Minibinder mutations against a CheB-type methylesterase domain

The target is the CheB-type methylesterase domain of protein-glutamate methylesterase/protein-glutamine glutaminase 2 from Cupriavidus pinatubonensis.

Target sequence: LLSTEKLIILGASTGGTEAIKDFLMPLPPDSPAVLIVQHMPAGFTRSFAQRLDGLCRITVKEAEHGERVLPGYAYIAPGDSHLRLARSGANYVAHLSQEAPVNRHRPSVDVLFDSAAEHGGKNVIGVILTGMGKDGAKGMLRMREAGAYNLAQDESTCIVFGMPKEAIAAGGVHEVVPLHSMTQRVMARLATY

Starting binder, 63 residues: MTEKEFLEKQMKKLVKSDDPEIREAGRQLFDFMKFMLSTAKTEEEKEKDLKLFSKVIEKILKK

Backbone model:
Amino acid sequence: LLSTEKLIILGASTGGTEAIKDFLMPLPPDSPAVLIVQHMPAGFTRSFAQRLDGLCRITVKEAEHGERVLPGYAYIAPGDSHLRLARSGANYVAHLSQEAPVNRHRPSVDVLFDSAAEHGGKNVIGVILTGMGKDGAKGMLRMREAGAYNLAQDESTCIVFGMPKEAIAAGGVHEVVPLHSMTQRVMARLATY
Amino acid sequence: MTEKEFLEKQMKKLVKSDDPEIREAGRQLFDFMKFMLSTAKTEEEKEKDLKLFSKVIEKILKK
């Protein structure tokens, strides 16, 4: 059994919907909780989560404010809201807010990653997948500085090698991995704890 | 012109808009549409997906 204290914290943009599907589908039902920011407008994220839930062995849902972050679930930031990892007593919880966009995005990957650095630290495995721009690069470095272990999708499998490229350049990435191996590498890392 | 062809034409308008926020929303919508249509299992699901896409395009263009 992998530790239920571990968290997978994931960001994606252009090409990310397929990449997220490919990442989530191989996860077993008892996987650590996954928190996800995909750059996506309001009105899409509930349907996106519902479609993924029908394809995956884990439960995939649009995140709700204040809910517990639990193993076996993936929580997708609603469009037009920032998603953060937070604590409520001994529990990890999802925190939603509608503050201004960050890096021109709401949800922003940096907002999620910064919160994971603050509250998750060594419990975090960070993943950054295909996407345009640089959202998530600074946050991934901050997660690394807080003790997280971080992986980025490689150039050959990205639809757009932007966000992973910027995260690598910022110094936040431990492993660069093709998409088809990403889940296996994350699970291998989880087994070392 | 089919509903799909009409939606594709509207998508091109979004990605070529002079407004950078509308262009970004269009790129996000295109990625979402490809995913939903490729994973729909029934024609009923595809039809619901197409109606959702039309509603969201209207909201984006009015913004």
């Amino acid at each position: 059994l992998l530790s239920t204290e571990k968290l997978i914290i994931l960001g994606a943009s252009t090409g990310g919907t397929e990449a997220i599907k490919d990442f989530l589908m191989p996860l077993p039902p008892d996987s650590p909780a996954v928190l996800i920011v995909q750059h996506m407008p309001a009105g899409f994220t509930r349907s996106f989560a519902q479609r993924l839930d029908g394809l995956c062995r884990i439960t995939v849902k649009e995140a709700e404010h204040g809910e517990r972050v639990l193993p076996g679930y993936a929580y997708i930031a609603p469009g037009d809201s920032h998603l953060r990892l937070a604590r409520s007593g001994a529990n990890y919880v999802a925190h939603l807010s509608q503050e201004a966009p960050v890096n021109r995005h709401r949800p922003s990957v940096d907002v999620l990653f910064d919160s994971a650095a603050e509250h998750g630290g060594k419990n975090v495995i960070g993943v950054i997948l295909t996407g345009m721009g640089k959202d998530g690069a600074k946050g991934m470095l901050r997660m690394r500085e807080a003790g997280a272990y971080n992986l980025a999708q490689d150039e050959s499998t990205c639809i757009v090698f932007g966000m992973p490229k910027e995260a690598i350049a910022a110094g936040g990435v431990h492993e660069v991995v093709p998409l088809h191996s990403m889940t296996q590498r994350v699970m291998a890392r989880l087994a070392t704890y | 012109m089919t509903e799909k062809e009409f939606l594709e034409k509207q998508m091109k308008k979004l990605v070529k808009s002079d407004d950078p926020e509308i262009r970004e929303a269009g790129r996000q919508l295109f990625d979402f549409m490809k995913f939903m249509l490729s994973t729909a299992k029934t024609e009923e699901e595809k039809e619901k997906d197409l109606k959702l896409f039309s509603k969201v395009i209207e909201k984006i263009l009015k913004k």

All structures and binding outcomes here are computed predictions, and none comes from an experiment.

1. Assessed F30L with K41E; the mutant is predicted to perform like its parent, the starting binder. Binder position 30, in helix 2, has no lasting target contact as either residue. The binder's loop residue K41 only grazes target G54 and L55, and glutamate gives that up, apparently at little cost. Neither mutation is kept.

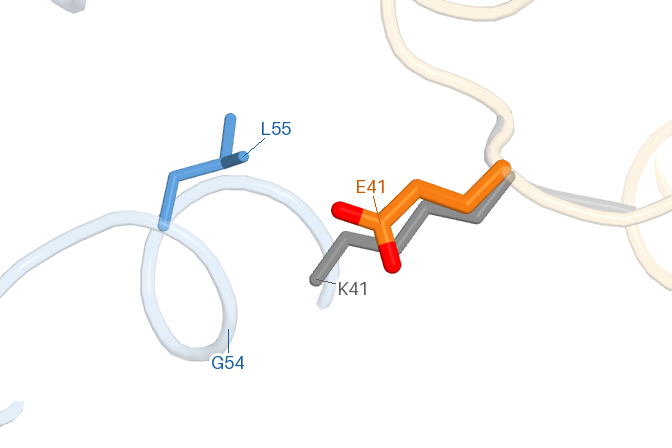
K41E beside target G54 and L55, with the old side chain gray, the new one orange and target residues blue. In every panel, a dashed line is a polar contact in that particular model; a bond that most other predictions lack is treated as absent in the text.

2. After E24L and S38H, the modelled binder holds the target about as tightly as the parent does. In helix 2, leucine rests against target H105, which binder E24 only brushed. Histidine at 38 preserves serine's hydrogen bond to target E18, so either polar side chain seems to serve. The parent stays.

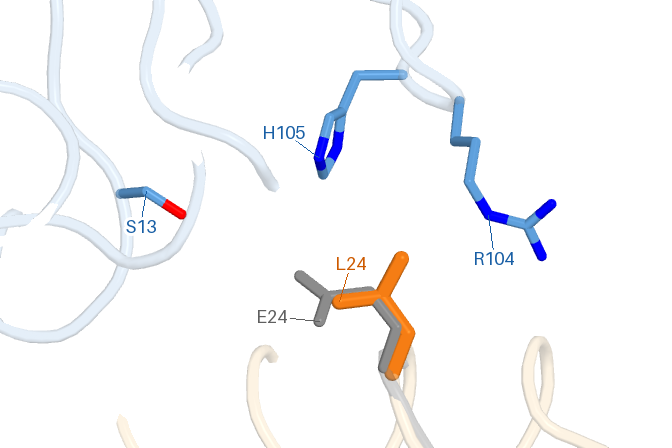
E24L with target S13, R104 and H105.

3. Predicted binding verdict, L29Y with E45W: worsened. Tyrosine in helix 2 lies against target F44, as leucine did, and tryptophan in helix 3 turns a marginal contact with target R51 into packing. These contacts do not explain the decline, and neither aromatic can be blamed alone. Both are dropped.

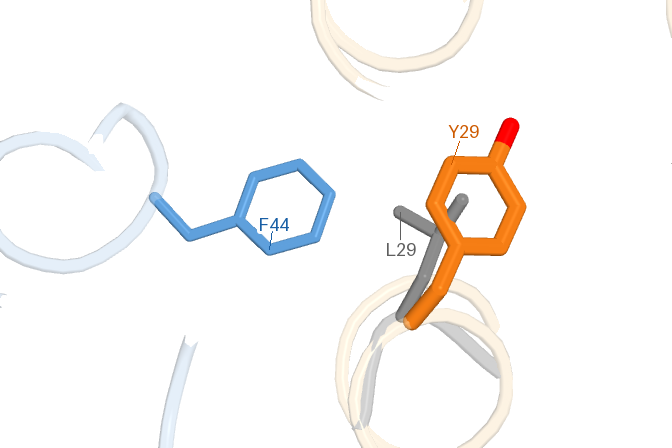
L29Y with target F44.

4. According to the prediction, Q28S, F35N and L52Y make the binder far worse at holding the target. The mutant cannot be placed reliably, so its contacts are unknown. In the parent, Q28 meets target H39 and P41, binder L52 skims target G43 and S47, and binder F35 sits among target T17, K21, F48, R51 and L52. Trading that ring for a small polar amide is a plausible cause, though not isolated here. The parent stays.

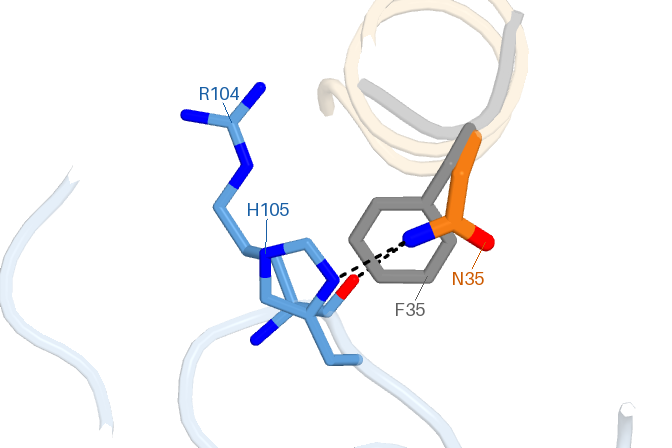
F35N, with the old binder laid onto the new pose, and target R104 and H105.

5. Assessed Q28H, D31T and F32W, all in helix 2; the mutant is predicted to underperform the parent by a wide margin. Histidine bonds to target T14 instead of packing against H39 and P41. Threonine loses aspartate's hydrogen bonds to target T17 and the G15 backbone. Tryptophan keeps target M40 and F44 but exchanges F48 for P41, while binder L29 and V56 leave F44. Lost polar anchoring and crowding may both contribute. None is kept.

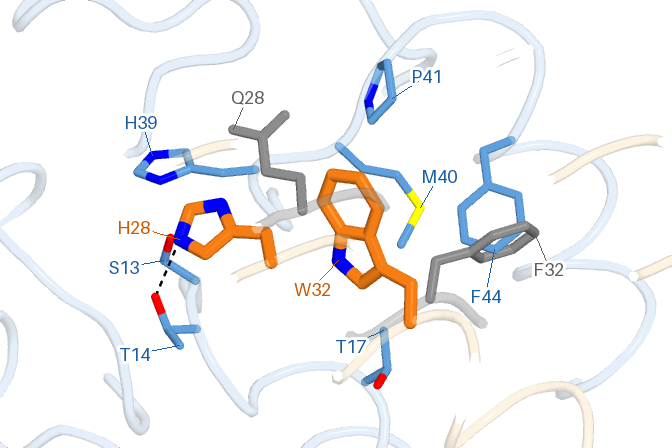
F32W and Q28H with target S13, T14, T17, H39, M40, P41 and F44.

6. After E24V and K41E, the binder is expected to hold on about as tightly as the parent. The old side chains make only glancing contacts, E24 with target H105 and K41 with target G54 and L55, and the new ones make none that persists. Both positions look peripheral. The parent is unchanged.

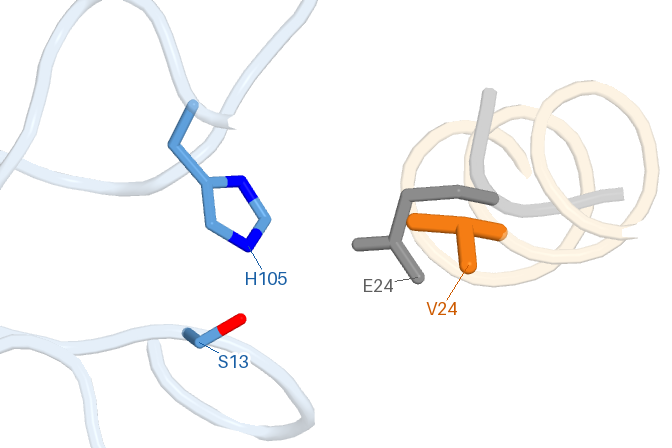
E24V with target S13 and H105.

7. Computed binding verdict, F32Y with T39Y in helix 2: steady. Binder Y32 covers target M40, F44 and F48 as phenylalanine did. Binder Y39 loses threonine's hydrogen bond to target R51, but still packs against R51 and L55 and now hydrogen-bonds to target E18 and K21. The new bonds may offset the lost one. Neither mutation is carried forward.

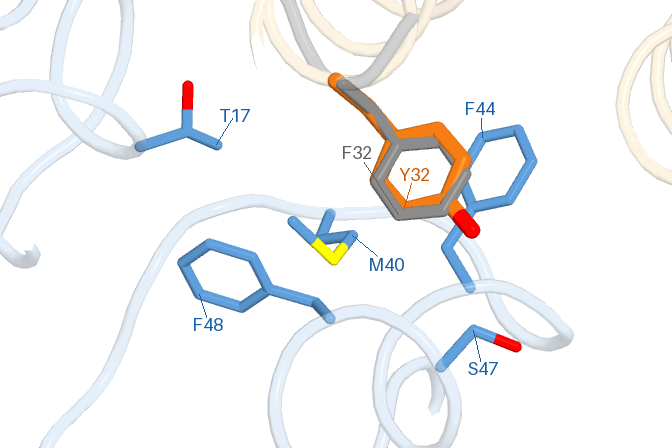
F32Y with target T17, M40, F44, S47 and F48.

8. According to the prediction, T39M makes the binder much worse at holding the target. Methionine still touches target R51, but the hydrogen bond to it and the packing against target L55 are gone. Since the larger tyrosine is tolerated in mutant 7, size alone is an unlikely cause. Position 39 seems to need a hydrogen-bonding group, contact with L55, or both. T39 stays.

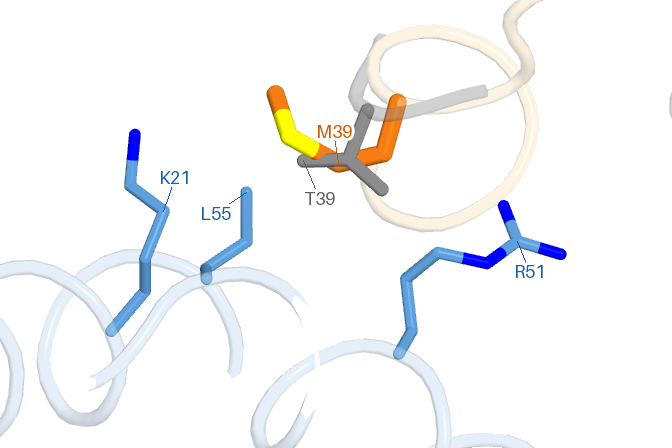
T39M with target K21, R51 and L55.

9. Assessed M36F; the mutant is predicted to outperform the parent. Methionine in helix 2 lay against target S47 and R51. Phenylalanine keeps S47 and the backbone hydrogen bond to R51, and trades packing against R51 for target F44 and F48. A rigid ring probably suits this aromatic face of the target helix better than a flexible chain. Nearby, binder F32 leaves F48, and binder E24 reaches target T14 and M132. This mutant becomes the parent.

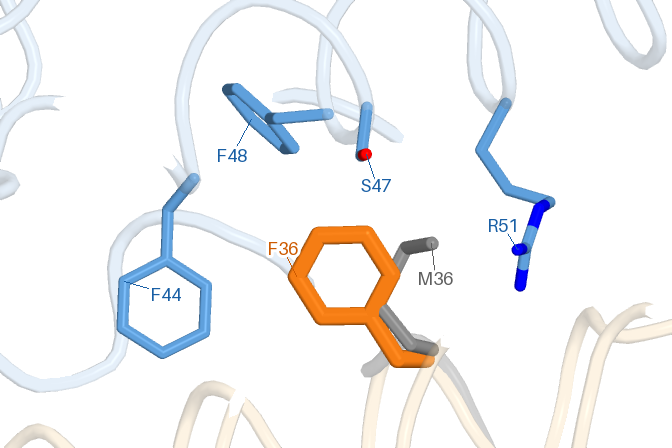
M36F with target F44, S47, F48 and R51.

10. After Q28S, the modelled grip on the target is about as tight as the parent's. In this parent, Q28 hydrogen-bonds to target S13 and the H39 backbone. The shorter serine makes no stable contact, and binder E24 also loses its bond to target T14, suggesting that these bonds add little overall. Q28 is retained.

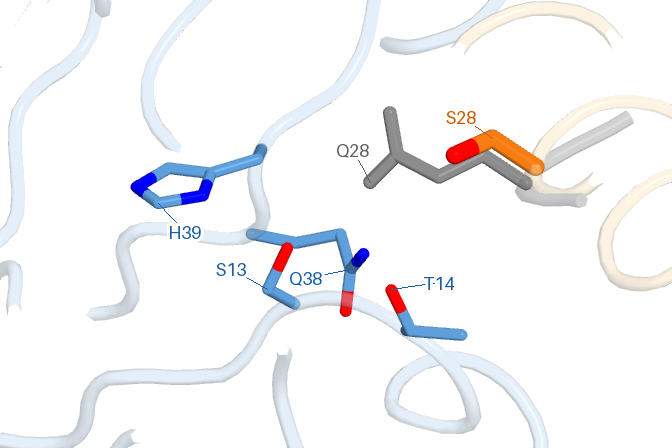
Q28S with target S13, T14, Q38 and H39.

11. Predicted binding verdict, F35V: greatly worsened. Valine touches only target T17 and E18, losing the ring's contacts with target K21, F48, R51 and L52, and the binder shifts position. This single mutation isolates position 35. Hydrophobic character alone appears insufficient without the reach to fill that pocket. F35 stays.

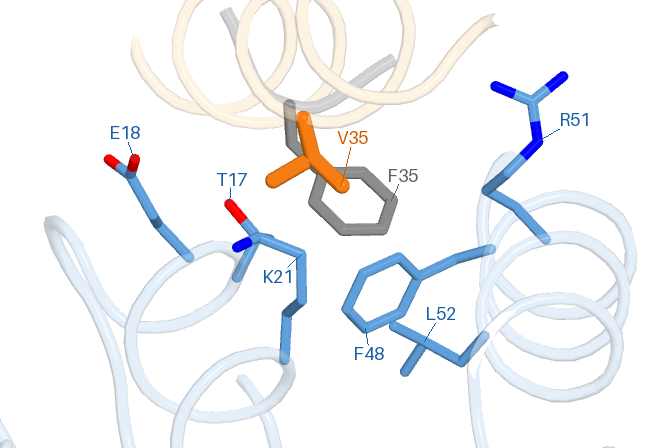
F35V with target T17, E18, K21, F48, R51 and L52.

12. According to the prediction, R27I and F32V make the binder better at holding the target. In helix 2, isoleucine settles against target M132, a nonpolar partner that arginine hardly reached. Valine keeps target M40 and F44 while releasing T17 and P41. Binder Q28 and L29 now pack against P41, so the smaller residue may let its neighbours approach. The two effects cannot be separated, and both mutations enter the parent.

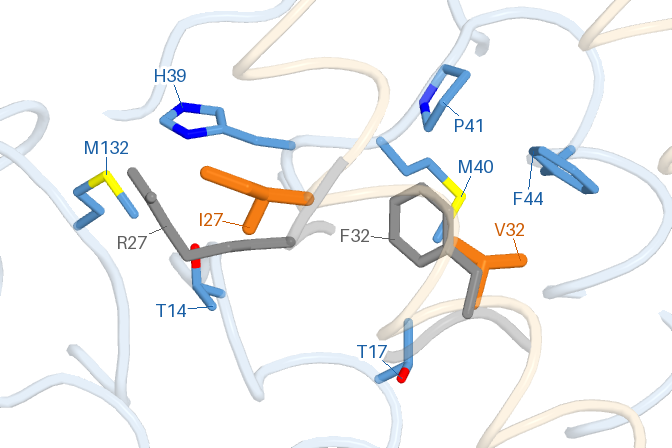
F32V and R27I with target T14, T17, H39, M40, P41, F44 and M132.

13. Assessed Q28L, D31S and F53T; the mutant underperforms the parent in the prediction. Binder position 28 moves from target M40 and P41 to S13 and H39. Serine still bonds to the target G15 backbone, but loses aspartate's side-chain bond to target T17 and its packing against both. In helix 3, threonine scarcely reaches target F44, where F53 rested. Binder T39 also stops packing against target R51 and L55. Any of these losses could matter, and the parent stays.

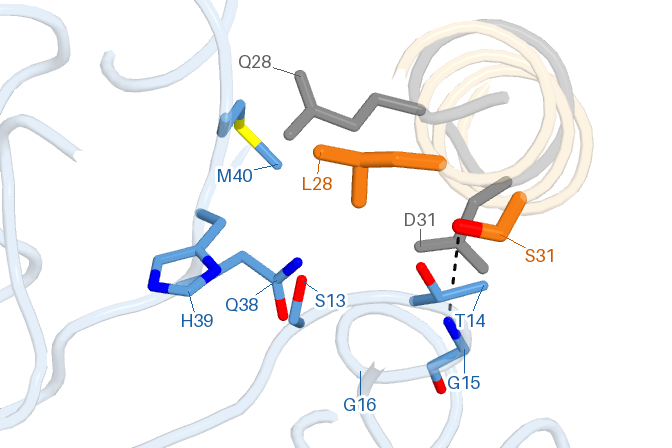
D31S and Q28L with target S13, T14, G15, G16, Q38, H39 and M40.

14. After Q28W, F35N and A40L, the binder is expected to hold on far more loosely than the parent. No trustworthy placement emerges, so new contacts cannot be read. In the parent, Q28 packs against target M40 and P41, binder F35 fills its pocket, and the binder's loop residue A40 grazes target R51. Given mutant 11, losing F35 is the likeliest cause, though the other mutations may contribute. All are discarded.

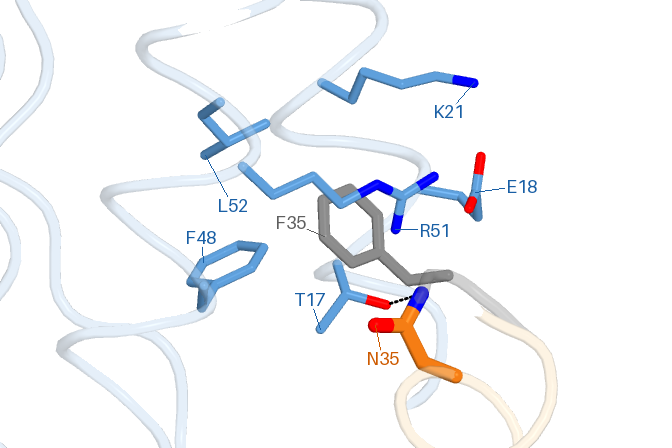
F35N with target T17, E18, K21, F48, R51 and L52.

15. Computed binding verdict, E45Q: steady. Glutamine in helix 3 lies against target R51, which glutamate only skimmed, and binder E24 gains a salt bridge to target R104. The negative charge at 45 appears dispensable despite the nearby arginine. The mutation is not kept.

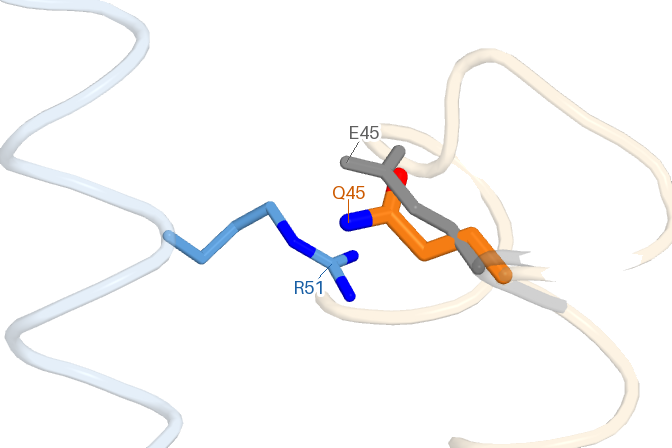
E45Q with target R51.

16. According to the prediction, K12A, L29T and S54A improve the binder's hold on the target. Binder positions 12, in helix 1, and 54, in helix 3, have no persistent target contact before or after, although alanine might favor their helices. Threonine at 29 keeps target F44 and releases P41, which binder I60 now reaches. Binder I27 loses target M132. The contacts do not clearly explain the gain, and no single mutation can take credit. All three are kept.

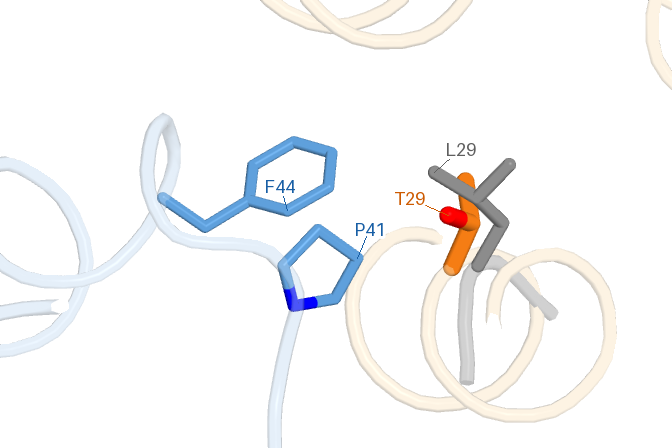
L29T with target P41 and F44.

Mutant 16 is the best design overall, carrying K12A, R27I, L29T, F32V, M36F and S54A. It is predicted to bind far better than the starting binder, with a confidently modelled interface.

Final binder: MTEKEFLEKQMAKLVKSDDPEIREAGIQTFDVMKFFLSTAKTEEEKEKDLKLFAKVIEKILKK

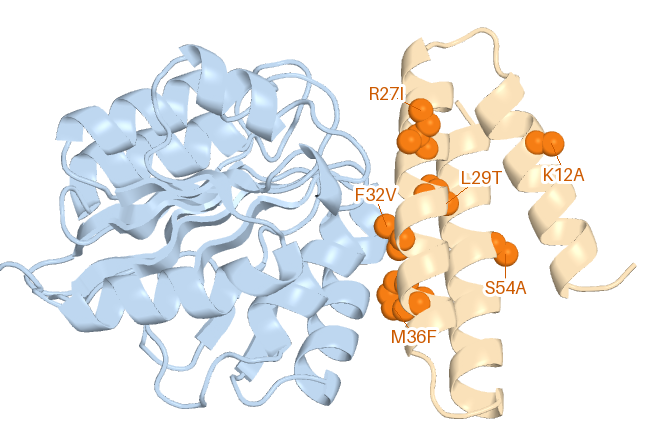
The final complex, with the target pale blue, the binder pale orange and side chains that differ from the start as orange spheres.

The predictions favor a binder whose helix 2 lays aromatic side chains against the target helix bearing F44, F48, R51 and L52. Binder F35 is the clearest anchor, and phenylalanine at 36 does better than methionine. At binder 29 and 32, threonine and valine suffice to meet target F44, while mutants containing Y29 or W32 fare worse, each alongside other mutations. In helix 3, binder L52, F53 and V56 add nonpolar cover over target F44, and binder I60 meets target P41.

Around this core, the predictions favor keeping polar partners: binder D31 for target G15 and T17, a hydrogen-bonding residue at 38 for target E18, and binder T39 for target R51 and L55. Binder D49 forms a salt bridge with R51, although no mutant tests it. Binder positions 24, 41 and 45 look permissive, and 28 tolerates serine. The changes they most clearly disfavor are shrinking F35 and replacing T39 with methionine.